# Minibinder substitutions against glutamyl-tRNA amidotransferase

The target is glutamyl-tRNA amidotransferase from Candidatus Beckwithbacteria.

Target sequence: MLRAKIREDFLTAYKAKLTTQADALRSIESVLKQVEIDTRKELSDEDVVKILRTELKKREEAIGFYIKGNRKDLADKETFEKELIKTYLPTQMSVEEIAKLVDQAKSQLGDNANFGQLMQKTMTLTAGKADGKTVSEVVKTKLQ

Starting binder sequence: SEDEIYLDYQIRRARQMLAVLRRLLRSAPDGDPSTWMRRYLRRAIRRLRKILARIERRRRRRRR

Modelled complex:
Amino acid sequence: MLRAKIREDFLTAYKAKLTTQADALRSIESVLKQVEIDTRKELSDEDVVKILRTELKKREEAIGFYIKGNRKDLADKETFEKELIKTYLPTQMSVEEIAKLVDQAKSQLGDNANFGQLMQKTMTLTAGKADGKTVSEVVKTKLQ
Amino acid sequence: SEDEIYLDYQIRRARQMLAVLRRLLRSAPDGDPSTWMRRYLRRAIRRLRKILARIERRRRRRRR
Repeated sequence: MLRAKIREDFLTAYKAKLTTQADALRSIESVLKQVEIDTRKELSDEDVVKILRTELKKREEAIGFYIKGNRKDLADKETFEKELIKTYLPTQMSVEEIAKLVDQAKSQLGDNANFGQLMQKTMTLTAGKADGKTVSEVVKTKLQ
Repeated sequence: SEDEIYLDYQIRRARQMLAVLRRLLRSAPDGDPSTWMRRYLRRAIRRLRKILARIERRRRRRRR
């Protein structure tokens, strides 16, 4: 479970006195904990991924501002945190992985499914891990 | 105390970014086409100030 792995990795980095890594993980841990408190529920892996994608975008924006402000030292710190966050995010699905989900969607919907039905079902199965344009191309290929 | 260290870290990061954003806003060219950039920078500063104020309040409450 992704939530528990992030907590475990933080404790490991903290105990190993890897201060930069521990600080980055603590930042992520604190955001996740705050959402758990606010919603009073445990976060699913899907919930964690959505939160991390938001945190990634914040680092990307910060990097841009620090570069424009001639603060490469601060941009490098944000880049380190950005790259760490990326290690917890699922890789963008390959065409092969998307093709497997299209096949699964066809199996669930039946051989008469049209493009719209397959597209909607496949996008749900990707859980946000695939670009809609890429999925649509794969779906079109499978309908030929 | 770990929470305090984290909150202090977040405050420092927010203040560093605020200083950069304010400098960029001061140096933005007057008139068109810079109106869009100034509006964007002001919006970013306002958002960051709200975040910073929340973090600072949490920090004070943990210190009592």

Nothing here is measured: all structures and outcomes are computed predictions.

## Q to M at position 10, L to F at position 41

Q: Could these binder substitutions boost predicted affinity for the target?

A: No, they likely reduce it greatly, so the starting binder remains the working design. Binder Q10 and L41 only graze target S27 and F65, respectively, yet the mutant cannot be placed confidently on the target. Such light contacts do not explain the loss.

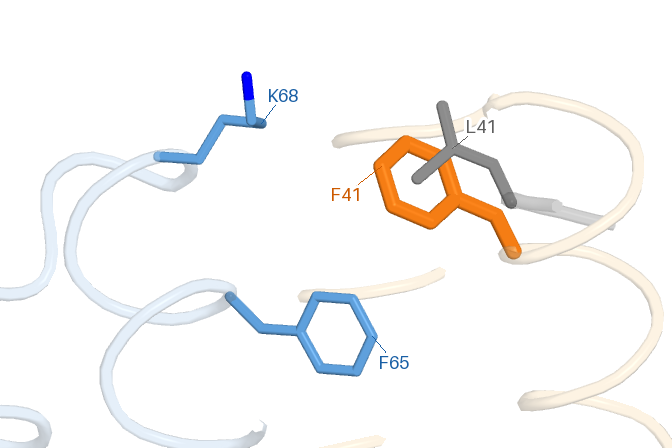
L to F at position 41 near target F65 and K68, with the old side chain gray, the new one orange and target residues blue. These views use one predicted model apiece and draw its polar contacts as dashes; the text goes by what most predictions agree on, which may be fewer bonds.

## Q to E at position 16, L to Q at position 24

Q: Consider this pair. Does it raise, lower or preserve predicted binding?

A: It lowers it sharply and is dropped. On the binder's first helix, Q16 rests against target L74, and L24 against target K68. The mutant has no reliable placement, perhaps because added charge and polarity suit these hydrocarbon contacts poorly.

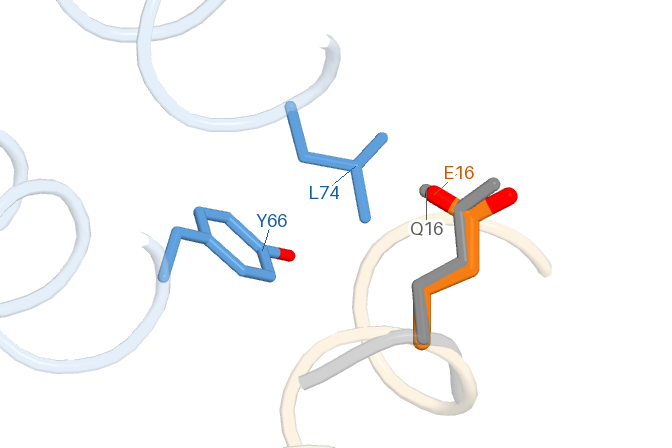
Q to E at position 16, overlaid on the earlier pose, near target Y66 and L74.

## Y to S at position 9, M to L at position 17

Q: Is this mutant predicted to be a stronger partner than the working design?

A: Yes, a stronger one, and both substitutions carry forward. Binder S9 gives up tyrosine's hydrogen bond to target E81. Binder L17 keeps methionine's packing against target A62, F65 and Y66, and its backbone hydrogen bond to Y66. Elsewhere, binder R58 gains packing with target Q34 and a salt bridge to D38. Less flexible leucine may suit the hydrophobic patch, but neither substitution can be credited alone.

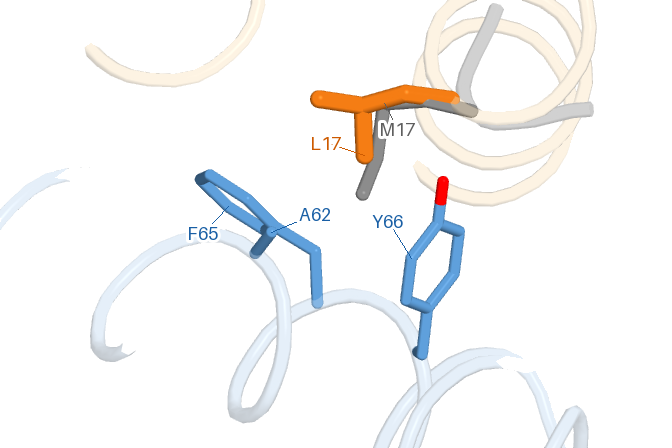
M to L at position 17 near target A62, F65 and Y66.

## D to Q at position 3

Q: What does this substitution do to predicted affinity?

A: It raises it, and Q3 joins the working design. Binder D3 forms a salt bridge with target K33, whereas Q3 hydrogen-bonds to target Q34. The longer, neutral amide may fit better here, and an exposed salt bridge often contributes little because water competes for both charges.

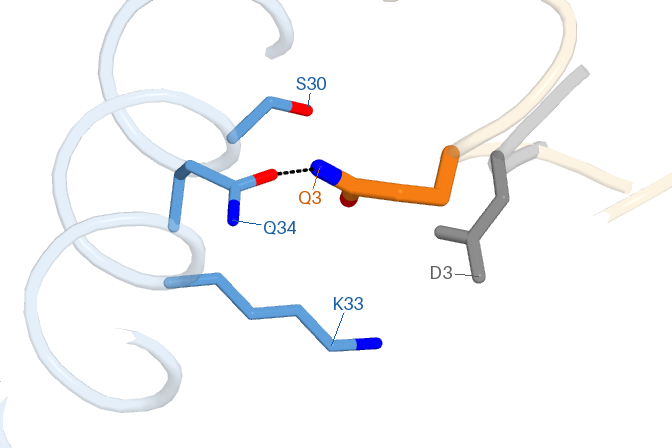
D to Q at position 3 near target S30, K33 and Q34.

## Q to W at position 16, V to Y at position 20

Q: In which direction, if any, does modelled binding move?

A: Steeply downward, so neither is kept. Binder Q16 brushes target Y66 and L74, while binder V20 sits against Y66. The mutant finds no dependable position, suggesting too little room here for two large aromatic side chains.

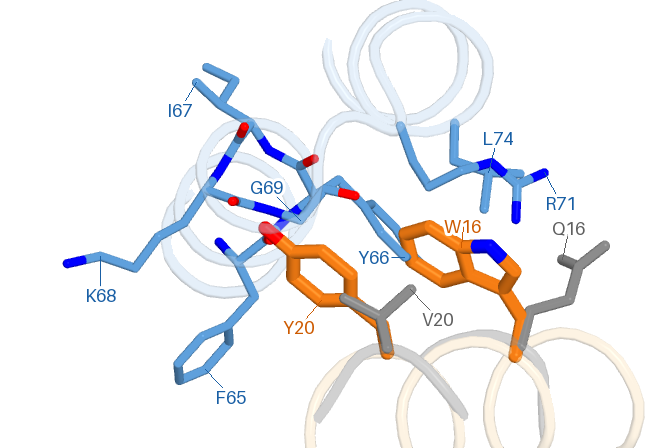
Q to W at position 16 and V to Y at position 20, overlaid on the earlier pose, near target Y66, R71 and L74.

## Y to K at position 6

Q: Gain, loss or no change in predicted binding?

A: A large loss, so Y6 stays. This binder ring lies against target S27, S30 and V31. Lysine makes no lasting contact, and the binder sits differently. A flexible, charged chain probably cannot replace the ring's broad packing surface.

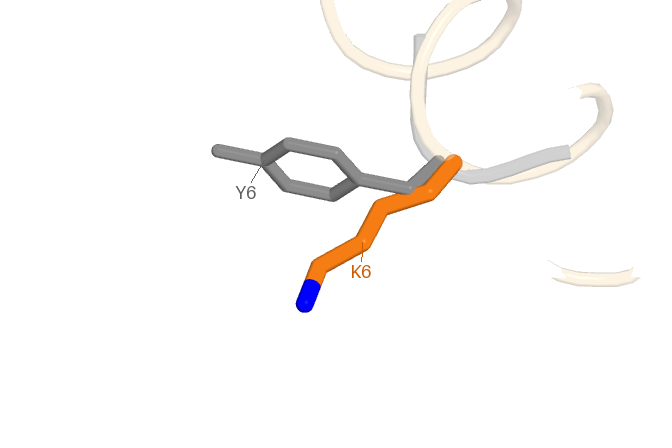
Y to K at position 6, with the old binder overlaid on the new pose.

## R to S at position 23, L to E at position 41

Q: Could this pair strengthen computed binding?

A: No, it likely weakens it greatly and is discarded. Binder S23 loses arginine's hydrogen bond to the backbone of target G69. On the second helix, binder E41 still meets target F65 and adds a salt bridge to K68, while binder Y40 gains packing with target E61. The lost bond, or a charge beside an aromatic ring, may outweigh those additions.

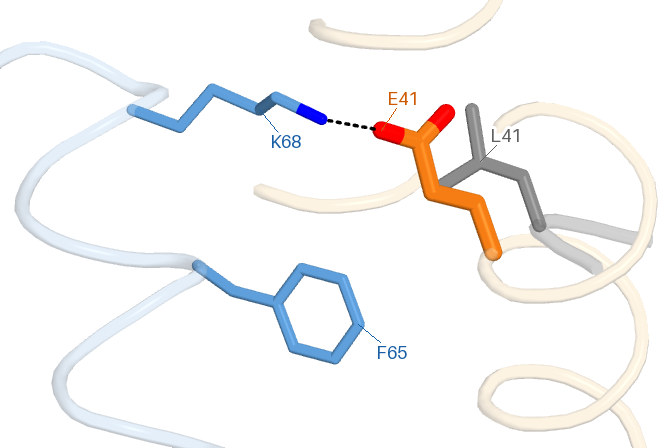
L to E at position 41 near target F65 and K68.

## Q to P at position 3, L to F at position 17

Q: Consider these substitutions. Is predicted binding raised, lowered or preserved?

A: Greatly lowered, and the working design stands. Binder Q3 bonds to target Q34 and binder L17 fits against target A62, F65 and Y66, but the mutant's placement is uncertain. Proline lacks the hydrogen-bonding amide, and phenylalanine may crowd the patch; either could be responsible.

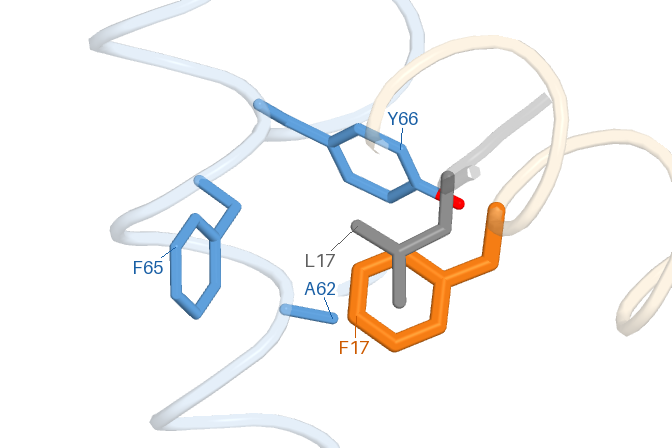
L to F at position 17 near target A62, F65 and Y66.

## L to I at position 17, R to D at position 23

Q: Should we expect this mutant to give the target a stronger partner?

A: No, a much weaker one is predicted, and it is set aside. Binder I17 retains leucine's packing partners but loses the backbone hydrogen bond to target Y66. Binder D23 loses the bond to target G69. Binder L41 also leaves target F65, although binder R13 gains packing with target E78. Isoleucine branches close to the backbone, which might disturb the fit, but aspartate may share the blame.

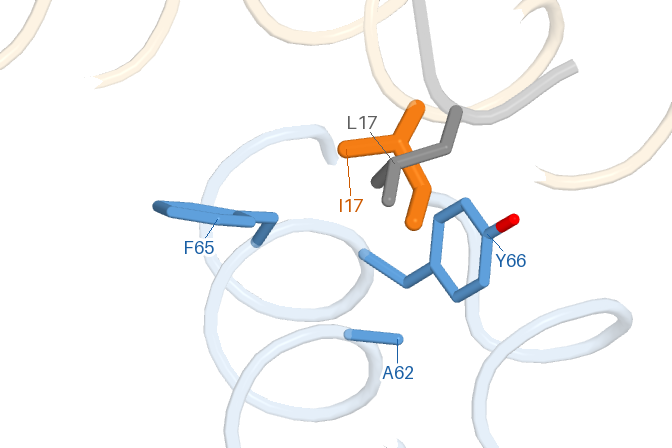
L to I at position 17 near target A62, F65 and Y66.

## Y to F at position 40

Q: What does removing this hydroxyl do to modelled affinity?

A: It lowers it, so Y40 stays. Both binder rings lie against target F65, but only tyrosine hydrogen-bonds to target E61. This single substitution suggests that the hydroxyl is useful in the working design.

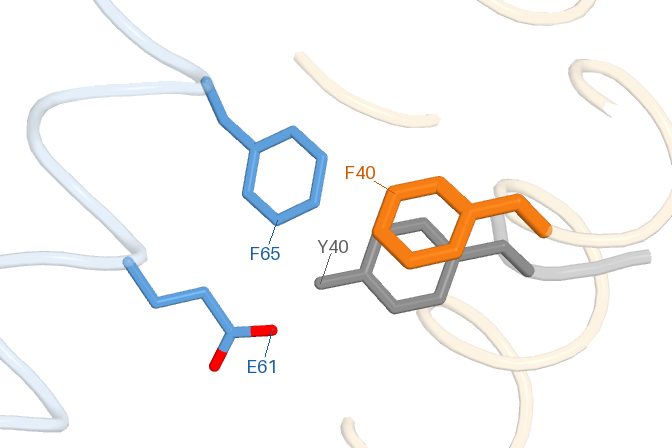
Y to F at position 40 near target E61 and F65.

## L to V at position 21, R to K at position 58

Q: For this mutant, which way does predicted binding shift, if at all?

A: Upward, and both substitutions enter the working design. Binder V21 touches target F65, as leucine does. Binder K58 preserves the salt bridge to target D38 but gives up arginine's packing with Q34. Each side chain becomes smaller while keeping its character; the contacts do not explain the gain.

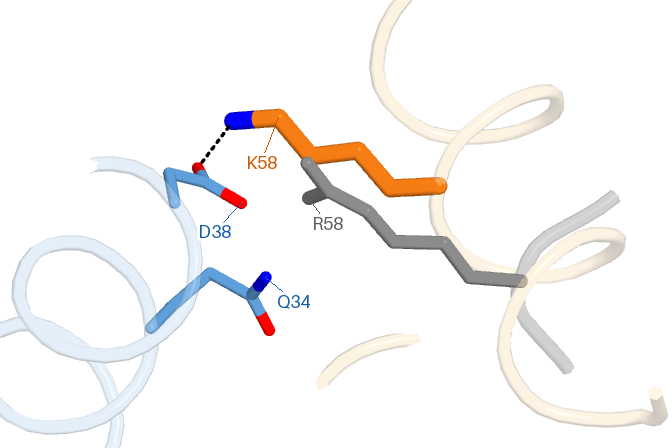
R to K at position 58 near target Q34 and D38.

## Y to D at position 6, I to L at position 55

Q: Gain, loss or no change in computed affinity?

A: A large loss, and neither is retained. Binder D6 loses tyrosine's packing with target S30 and V31, and the pose changes. Binder position 55 has no consistent target contact with either side chain. Together with the lysine mutant, this points to the missing ring as the likelier cause.

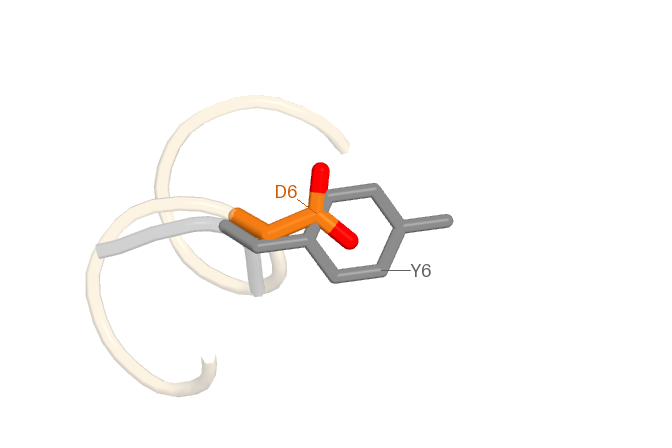
Y to D at position 6, with the old binder overlaid on the new pose.

## Q to A at position 16

Q: Could alanine here boost predicted binding?

A: No, binding likely stays about level, and Q16 remains. Binder Q16 leans on target L74, whereas A16 only skims target Y66 and L74. Glutamine's contact therefore seems to contribute little.

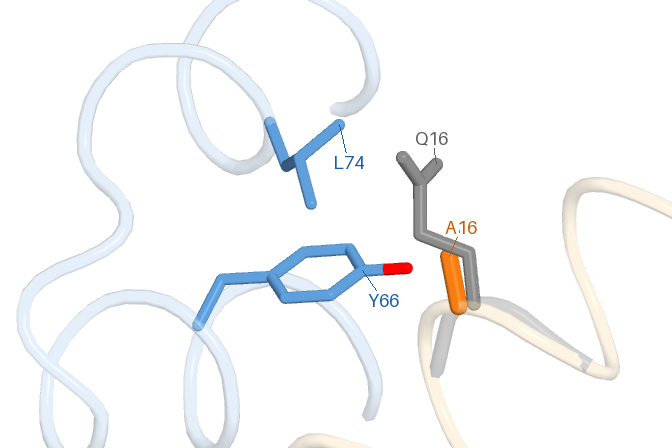
Q to A at position 16 near target Y66 and L74.

## E to D at position 2, L to I at position 7

Q: Consider this mutant. Does it raise, lower or preserve expected binding?

A: It lowers it and is not adopted. Binder E2 forms a salt bridge with target R26, while D2 merely brushes target S30. Binder position 7 grazes target Q34 either way. Aspartate's shorter reach is a plausible cause, though it is not tested alone.

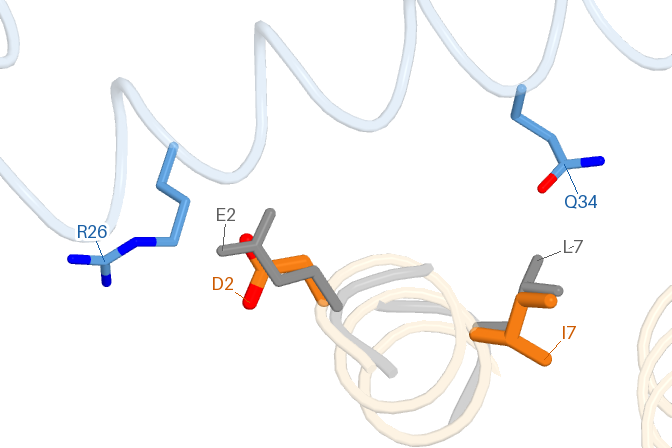
E to D at position 2 and L to I at position 7 near target R26 and Q34.

## R to N at position 13, L to M at position 17

Q: Does this pair make a stronger predicted partner than the working design?

A: No, a far weaker one, which is dropped. Binder R13 forms salt bridges with target E78 and E81, despite the nearby positive charge of target R59. The mutant sits elsewhere, with N13 grazing target E8 and T12, and M17 leaving the hydrophobic patch for target D9, T12 and A13. Since methionine fits that patch in the starting binder, losing arginine probably matters more.

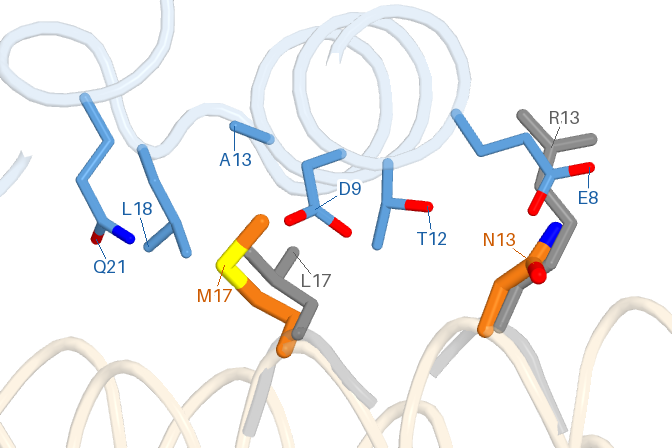
R to N at position 13 and L to M at position 17 near target E8, D9, T12 and A13, with the old binder overlaid on the new pose.

## L to Y at position 17, A to L at position 44

Q: What do these substitutions do to predicted affinity?

A: They lower it greatly and are discarded. Both positions keep their packing partners, binder Y17 and Y40 gain hydrogen bonds to target E61, and binder L24 reaches target F65. However, the backbone bond to target Y66 disappears, binder V21 leaves F65, and binder Q3 loses its bond to the backbone of target S30 and its packing with K33. Extra bulk may push the helices out of position.

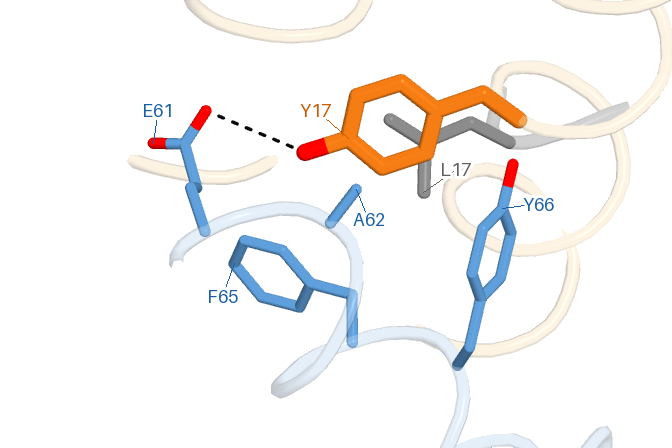
L to Y at position 17 near target E61, A62, F65 and Y66.

## Q to R at position 3, Y to K at position 40

Q: What is the direction of any change in modelled binding?

A: Sharply downward, so the working design is unchanged. Binder Q3 hydrogen-bonds to target Q34 and the S30 backbone and nestles against S30 and K33; R3 only skims target Q34 and I37. Binder K40 still meets target F65, but without a ring. Lost hydrogen bonds, lost aromatic packing or both may be responsible.

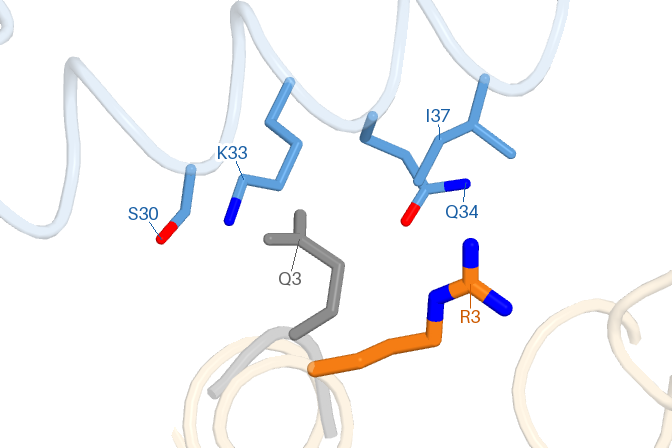
Q to R at position 3 near target S30, K33, Q34 and I37.

## What this target wants from a binder

The best design overall carries Q3, S9, L17, V21 and K58, and is predicted to bind far better than the start.

Final sequence: SEQEIYLDSQIRRARQLLAVVRRLLRSAPDGDPSTWMRRYLRRAIRRLRKILARIERKRRRRRR

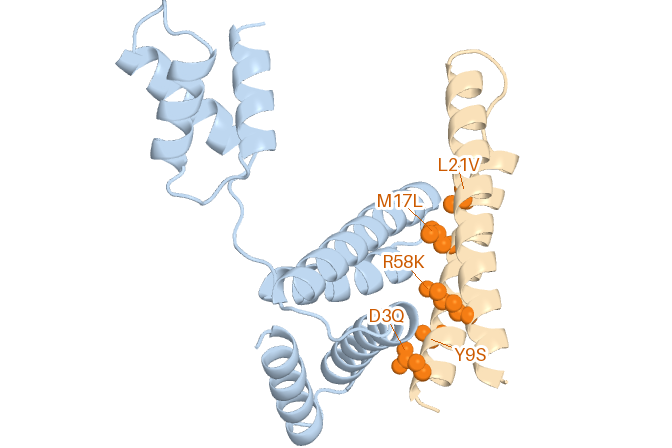
The final complex, with the target pale blue, the binder pale orange and side chains that differ from the start as orange spheres.

The predictions favor modestly sized hydrophobic side chains around target A62, F65 and Y66: binder L17, supported by V20, V21, L41 and A44. Beside them, position 40 prefers tyrosine to phenylalanine, although its hydrogen bond to target E61 is absent from the final model. Near target S30, they favor binder Y6 for packing and the neutral amide of Q3 for hydrogen bonding.

They also favor complementary charges, apparently above all binder R13 facing target E78 and E81. Binder E2, R47 and K58 pair with target R26, E61 and D38, respectively. Binder position 16 tolerates alanine.

The predictions argue against replacing binder Y6 with a charged residue. More tentatively, because the substitutions come in pairs, they discourage removing R13 or R23, shortening E2, and adding bulk or negative charge beside the target's aromatic patch.